Scientist: The target is a type II toxin-antitoxin system mRNA interferase toxin of the RelE/StbE family, from the Microgenomates group.

Target sequence: MKILGTSPRFPKNFSKLCKIRGKKFQTIIEKKIELMLRNPNHNSLRLHKINAKGEQAWSISVDMKIRILFVYEKDGIVLVDIGTHDEVY

Starting minibinder sequence: QSEELDKFDPEDPDSKKMLKFIKKQLKKEGKPISALLEDPEYYYNLYIKYSNGKMSFRLIASMLDYFGKAEEKELKEALEKVE

In silico complex, binder last:
Amino acid sequence: MKILGTSPRFPKNFSKLCKIRGKKFQTIIEKKIELMLRNPNHNSLRLHKINAKGEQAWSISVDMKIRILFVYEKDGIVLVDIGTHDEVY
Amino acid sequence: QSEELDKFDPEDPDSKKMLKFIKKQLKKEGKPISALLEDPEYYYNLYIKYSNGKMSFRLIASMLDYFGKAEEKELKEALEKVE
């Protein structure tokens, strides 16, 4: 599975979170994304569908609070958003 | 173990490949460097698709951070260094 791109919200919210939480959190996000690309059904990811603002997306967990949203496209995924449950749903 | 920087380095070979691609795309479209600042998502998403899954998320993240912080002078200087 491969990354085909991002929406505008993803880079802004990714930078905001990494500024607040620091470099170790960025490494955690990178490892979770690599795990998702290799095995999206890994139990720690808690992959599931959501309805975000009238559009369906997929969600994985970075930790207890932080989720990454993405959509499937032909041959890969597009990263849509990252944030807390309340921020991204 | 030494800690590698996550910062986008325009002198890095992978960074130069991306900058070269964007420079060609701007020239093809007949647009100035400022067009990249107005819509960076269009250009980096074109390059991500062009790479066809060859970019790690680490490289993608550093690229996104760079475009979020870069000023026109920095981008012009970086683009001038690539063919």

Colleague: Every structure and outcome here reflects a computer prediction of the interface, not a laboratory measurement.

Scientist: In the first trial, does binding survive the binder change Glu3→Lys intact?

Colleague: Yes, predicted binding is about the same. Glu3, in a binder loop, rests against the target's Lys23. Lysine finds no lasting partner and the binder shifts position, so that contact appears dispensable. The starting design remains the reference, the best so far, on which each trial builds.

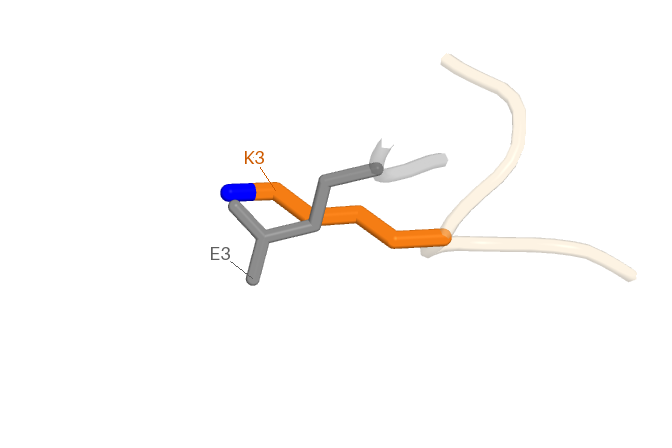
Binder Glu3→Lys, with the old side chain gray and the new one orange; target residues, blue in close-ups, are too distant to appear here. Here and below, any dashes link polar atoms that lie close in one sampled model; the discussion ignores those that don't recur across predictions.

Scientist: Does Ile48→Arg together with Phe57→Tyr in the binder help or hurt?

Colleague: It hurts predicted binding badly. Ile48, in binder helix 3, lies against target Ile3, Leu4 and Gly5. Phe57, in binder helix 4, meets target Ile3, Phe10, Phe14, Glu30, Ile33 and Leu79. The variant cannot be placed reliably. A charge and a hydroxyl may suit these mostly nonpolar surfaces poorly, but either change could be responsible.

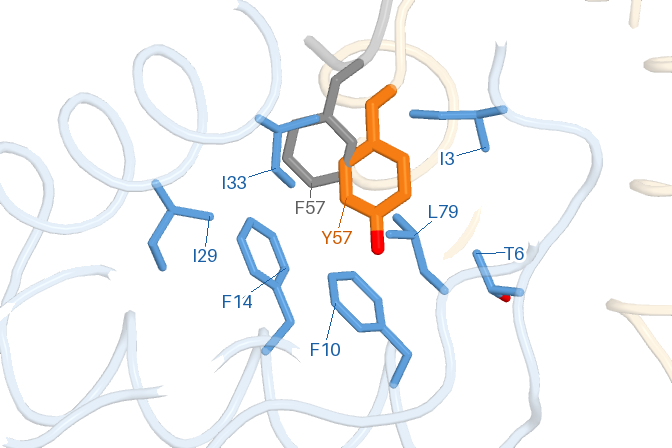
Binder Phe57→Tyr among target residues including Ile3, Phe10, Phe14 and Leu79.

Scientist: Does pairing Lys49→Tyr with Phe57→Ile favour or disfavour binding?

Colleague: It strongly disfavours binding in the prediction. Binder Lys49, in helix 3, normally touches target Leu4, while binder Phe57 occupies the hydrophobic patch. With no dependable arrangement for the variant, I cannot separate the effect of a new ring at 49 from that of isoleucine's shape at 57.

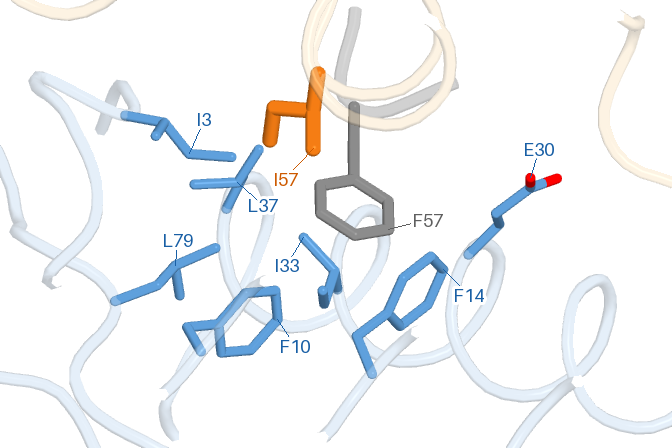
Binder Phe57→Ile among target residues including Phe10, Phe14, Ile33 and Leu79.

Scientist: How would you sort Asn45→Val: stronger binder, weaker binder or no change?

Colleague: A much weaker binder, as modelled. Asn45, in binder helix 3, sits against target Gly5 and hydrogen-bonds to the backbone of target Thr6. Valine's side chain cannot make that bond, which plausibly explains why the variant has no convincing fit.

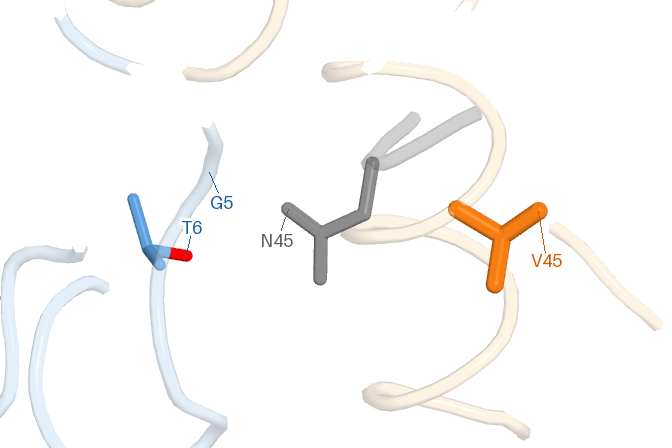
Binder Asn45→Val beside target Gly5 and Thr6.

Scientist: Is binding diminished in the Phe57→Leu variant?

Colleague: No, it is predicted to be enhanced, and this becomes the reference. Where phenylalanine spreads across the hydrophobic patch, leucine settles against target Phe10 and Leu79. Binder Asn45 also loses its touch on target Gly5. The contacts alone do not explain the gain, though a smaller, more flexible nonpolar side chain may fit more comfortably.

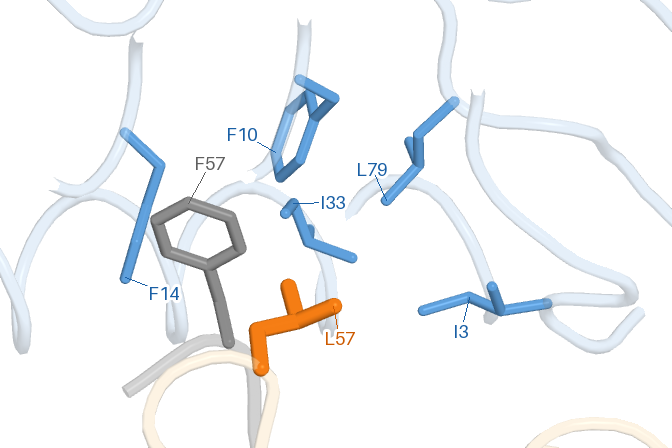
Binder Phe57→Leu with target Ile3, Phe10, Phe14, Ile33 and Leu79.

Scientist: Does binding come through Asn45→Met plus Arg58→Glu intact?

Colleague: No, it is expected to weaken sharply. In the reference, binder Asn45 bonds to the target's Thr6 backbone, and Arg58, in binder helix 4, leans on target Gln26. The variant's placement is uncertain. Methionine lacks asparagine's amide, and glutamate brings a negative charge near target Glu30, so both changes are suspects.

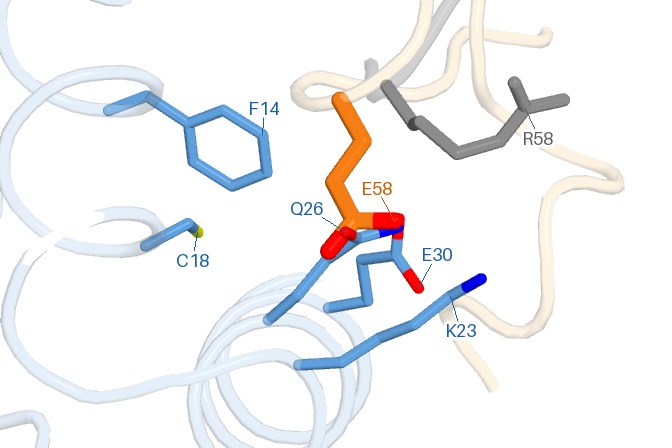
Binder Arg58→Glu with target Phe14, Cys18, Lys23, Gln26 and Glu30.

Scientist: Do Asp39→Asn and Tyr44→Phe together help or hurt?

Colleague: They hurt greatly, by the prediction. Asp39, in a binder loop, has no persistent target contact. Tyr44, in binder helix 3, hydrogen-bonds to target Thr6 and to the backbone of Thr6 and Ser7, and rests on target Pro11. No reliable complex emerges. The missing hydroxyl is the likelier cause, though this pair does not isolate it.

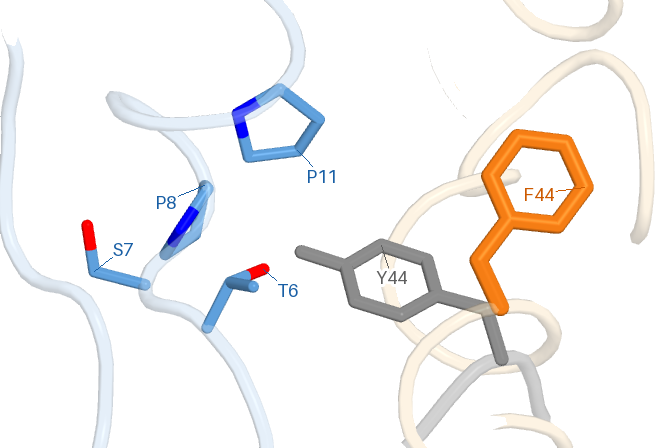
Binder Tyr44→Phe beside target Thr6, Ser7, Pro8 and Pro11.

Scientist: Would you say Glu41→Asp favours or disfavours binding?

Colleague: It does neither in the prediction, so the reference stays. Either acid at this spot in binder helix 3 lies against target Pro8, suggesting that the extra length is unnecessary. Binder Tyr44 loses its bond to the target's Thr6 backbone without evident cost.

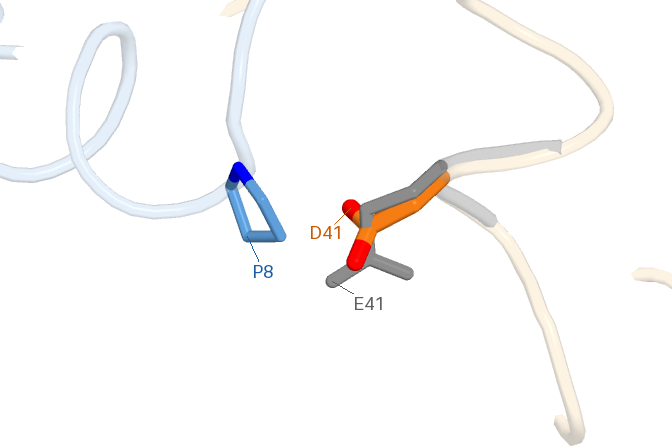
Binder Glu41→Asp next to target Pro8.

Scientist: Where does Glu41→Tyr with Leu57→Ser belong: stronger, weaker or unchanged?

Colleague: Far weaker, as computed. Binder Glu41 touches target Pro8 and binder Leu57 meets target Phe10 and Leu79, whereas the variant has no trustworthy placement. Small, polar serine would probably cover the hydrophobic patch poorly, but the tyrosine may contribute too.

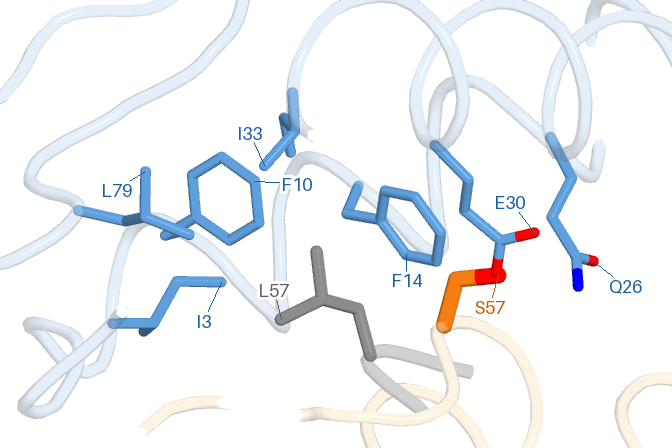
Binder Leu57→Ser among target residues including Ile3, Phe10, Phe14 and Leu79.

Scientist: Does Glu3→Asp diminish binding?

Colleague: No, predicted binding is about level, and the reference is kept. Both acids in this binder loop only graze target Lys19. As with lysine here, the position seems to matter little.

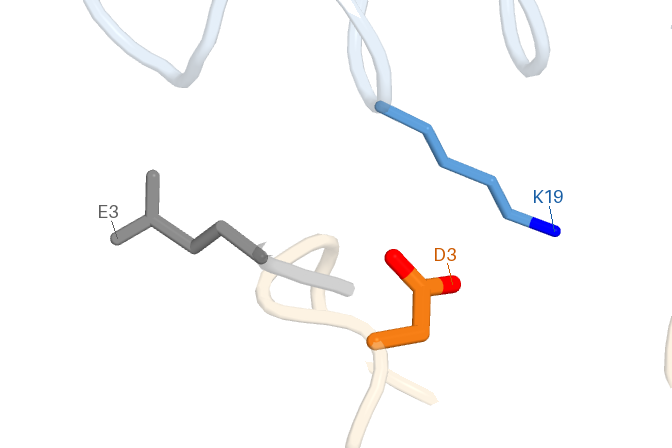
Binder Glu3→Asp near target Lys19.

Scientist: Does binding survive Tyr44→Phe on its own?

Colleague: No, modelled binding weakens severely. Phenylalanine retains a ring that could lie on target Pro11, but lacks the hydroxyl for hydrogen bonding around target Thr6 and Ser7, and the binder no longer docks convincingly. This change suffices without Asp39→Asn, which points to the hydroxyl as an anchor.

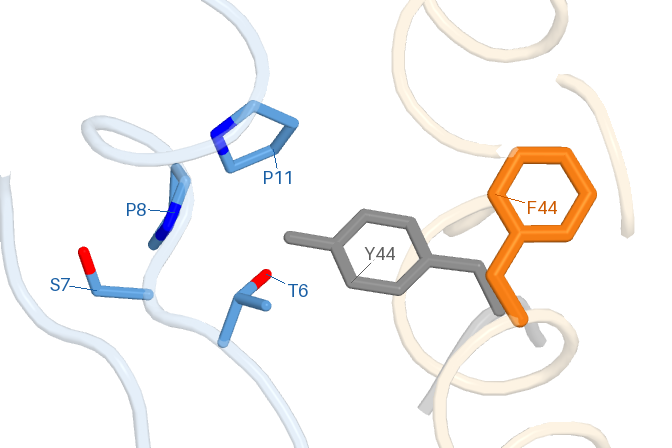
Binder Tyr44→Phe with target Thr6, Ser7, Pro8 and Pro11.

Scientist: Does combining Glu41→Asp with Arg58→Tyr help or hurt?

Colleague: It helps predicted binding, and both changes enter the reference. Binder Asp41 stays on target Pro8. Binder Tyr58 keeps arginine's contact with target Gln26 and adds target Phe14 and Cys18. Target Lys19 gains a contact with binder Leu5 and a salt bridge with binder Asp65. Meanwhile, binder Tyr44 loses its bond to the target's Thr6 backbone, and binder Ala61 leaves target Phe14. Since Glu41→Asp alone is neutral, the ring's nonpolar packing probably drives the gain.

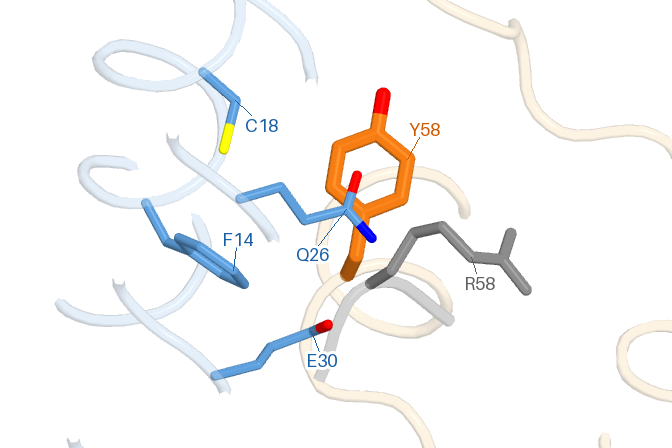
Binder Arg58→Tyr with target Phe14, Cys18, Gln26 and Glu30.

Scientist: Is Tyr58→Ala favourable or unfavourable for binding?

Colleague: Highly unfavourable, according to the prediction. Alanine's methyl group is unlikely to span target Phe14, Cys18 and Gln26 as the ring does, and no clear bound arrangement remains. The interface appears to depend on bulk here.

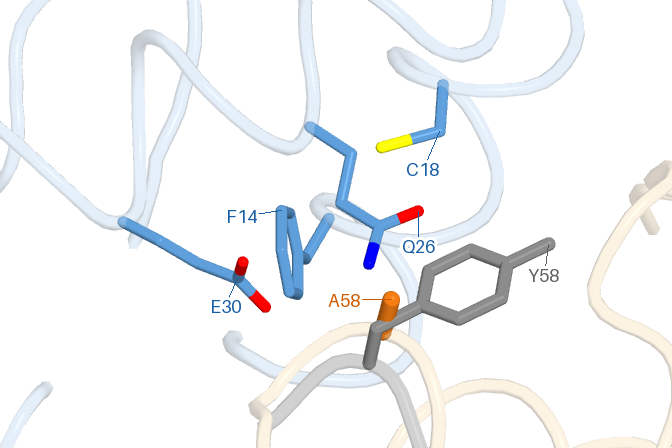
Binder Tyr58→Ala with target Phe14, Cys18, Gln26 and Glu30.

Scientist: Does Asp41→Tyr with Ser56→Pro give a stronger binder, a weaker one or no change?

Colleague: A far weaker one is predicted. Binder Tyr41 still meets target Pro8, while proline in the binder loop gives up serine's glancing contact with target Glu30. Binder Tyr44 loses its bond to the target's Ser7 backbone and its packing against Pro11. Target Phe14 regains binder Ala61 but loses binder Leu57, which reaches it in the reference. Either the bulky ring or proline's constrained backbone might be disturbing these neighbours.

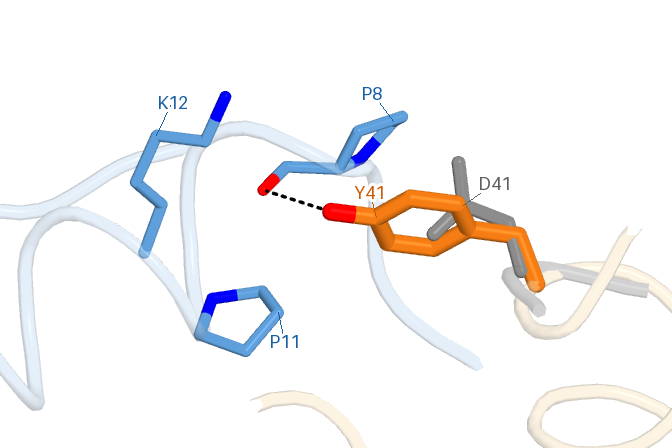
Binder Asp41→Tyr beside target Pro8, Pro11 and Lys12.

Scientist: Is binding diminished with Ile48→Val and Tyr58→Phe?

Colleague: Yes, greatly diminished in the prediction. Valine shortens the side chain covering target Ile3, Leu4 and Gly5, and phenylalanine removes the hydroxyl from the ring against target Phe14, Cys18 and Gln26. Both changes are chemically modest, yet the variant cannot be positioned with confidence, and neither can be singled out.

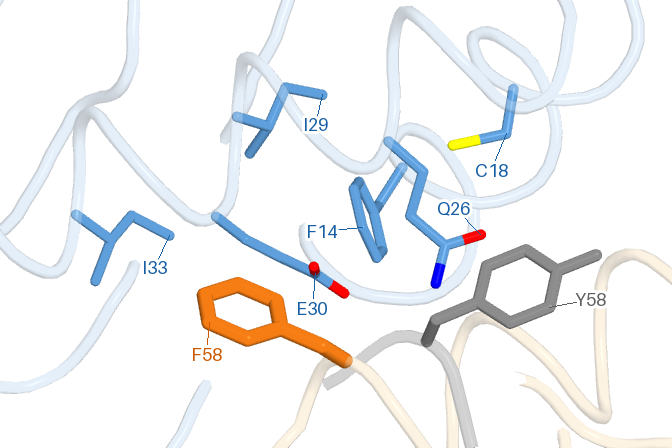
Binder Tyr58→Phe among target residues including Phe14, Cys18, Gln26 and Glu30.

Scientist: Does binding stay intact after Asp41→Met and Asn45→Ser?

Colleague: No, computed binding falls steeply. The reference has binder Asp41 on target Pro8 and binder Asn45 bonded to the target's Thr6 backbone, while the variant has no credible fit. Serine can form hydrogen bonds but may be too short for this one. Methionine's share is unknown.

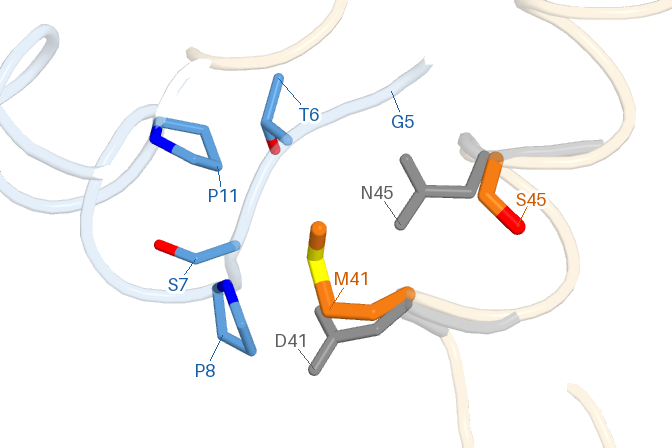
Binder Asn45→Ser and Asp41→Met with target Gly5, Thr6, Ser7, Pro8 and Pro11.

Scientist: Do Asn52→Tyr and Tyr58→Trp help or hurt?

Colleague: They help predicted binding greatly, and both join the reference. In its binder loop, Tyr52 only brushes target Lys2 and Ile3, as asparagine does. Binder Trp58 holds target Phe14, Cys18 and Gln26 and extends to Ser15, while binder Leu5 picks up target Gln26. The broader ring seems the likelier contributor, but neither change is tested alone.

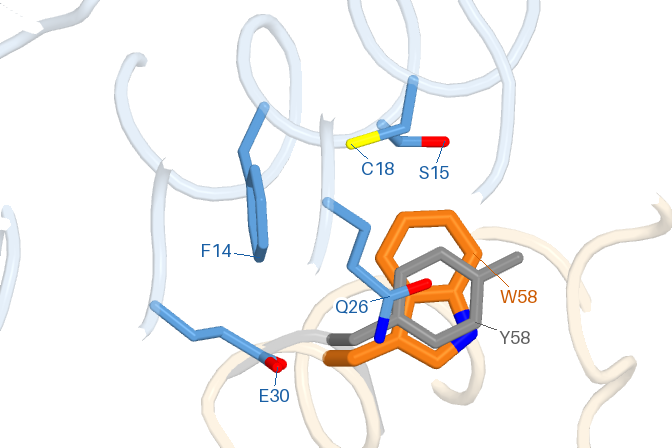
Binder Tyr58→Trp with target Phe14, Ser15, Cys18, Gln26 and Glu30.

Scientist: Does Ile48→Thr favour or disfavour binding?

Colleague: It heavily disfavours modelled binding, so the reference stands. Binder Ile48 covers target Ile3, Leu4 and Gly5, and with threonine the complex becomes uncertain. Threonine branches similarly but is smaller and polar, suggesting that this stretch needs nonpolar bulk.

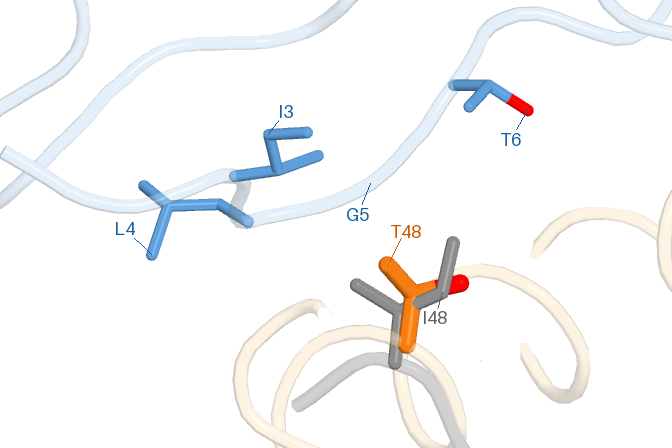
Binder Ile48→Thr beside target Ile3, Leu4, Gly5 and Thr6.

Scientist: Which design comes out best overall?

Colleague: The one carrying Glu41→Asp, Asn52→Tyr, Phe57→Leu and Arg58→Trp relative to the start. It is predicted to bind far better than the starting design, with a confidently modelled interface.

Its sequence: QSEELDKFDPEDPDSKKMLKFIKKQLKKEGKPISALLEDPDYYYNLYIKYSYGKMSLWLIASMLDYFGKAEEKELKEALEKVE

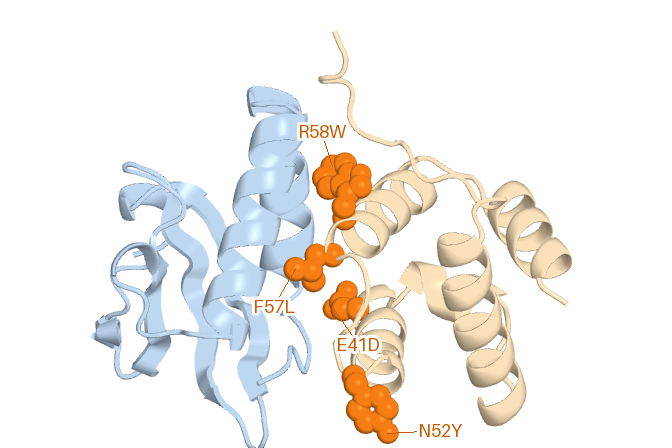
The whole final complex, with the target pale blue, the binder pale orange and the side chains that differ from the start as orange spheres.

Scientist: What does this target want from a binder?

Colleague: Along the target's stretch from Ile3 to Ser7, the predictions favour hydrogen bonds beside nonpolar packing, supplied by binder helix 3. That means Tyr44 with its hydroxyl, Asn45 with its amide and Ile48 with its full hydrophobic side chain.

On binder helix 4, they favour leucine over phenylalanine at 57, against target Ile3, Phe10, Phe14 and Leu79. They also favour a large aromatic at 58, tryptophan in the best design, across target Phe14, Ser15, Cys18 and Gln26. Around this core, binder Ala61 and Leu64 cover target Pro11, binder Leu5 lies against target Cys18, Lys19, Lys23 and Gln26, and binder Asp6 and Asp65 form salt bridges with target Lys23 and Lys19, respectively. No trial changes those supporting residues.

Binder position 3 tolerates either charge, and 41 accepts either acid. Bulky residues at 41, proline at 56, and tyrosine, isoleucine or serine at 57 deserve caution, although they appear only in paired changes. The clearest things to avoid are Tyr44→Phe, Asn45→Val, Ile48→Thr and alanine at binder position 58, each of which alone sharply weakens predicted binding.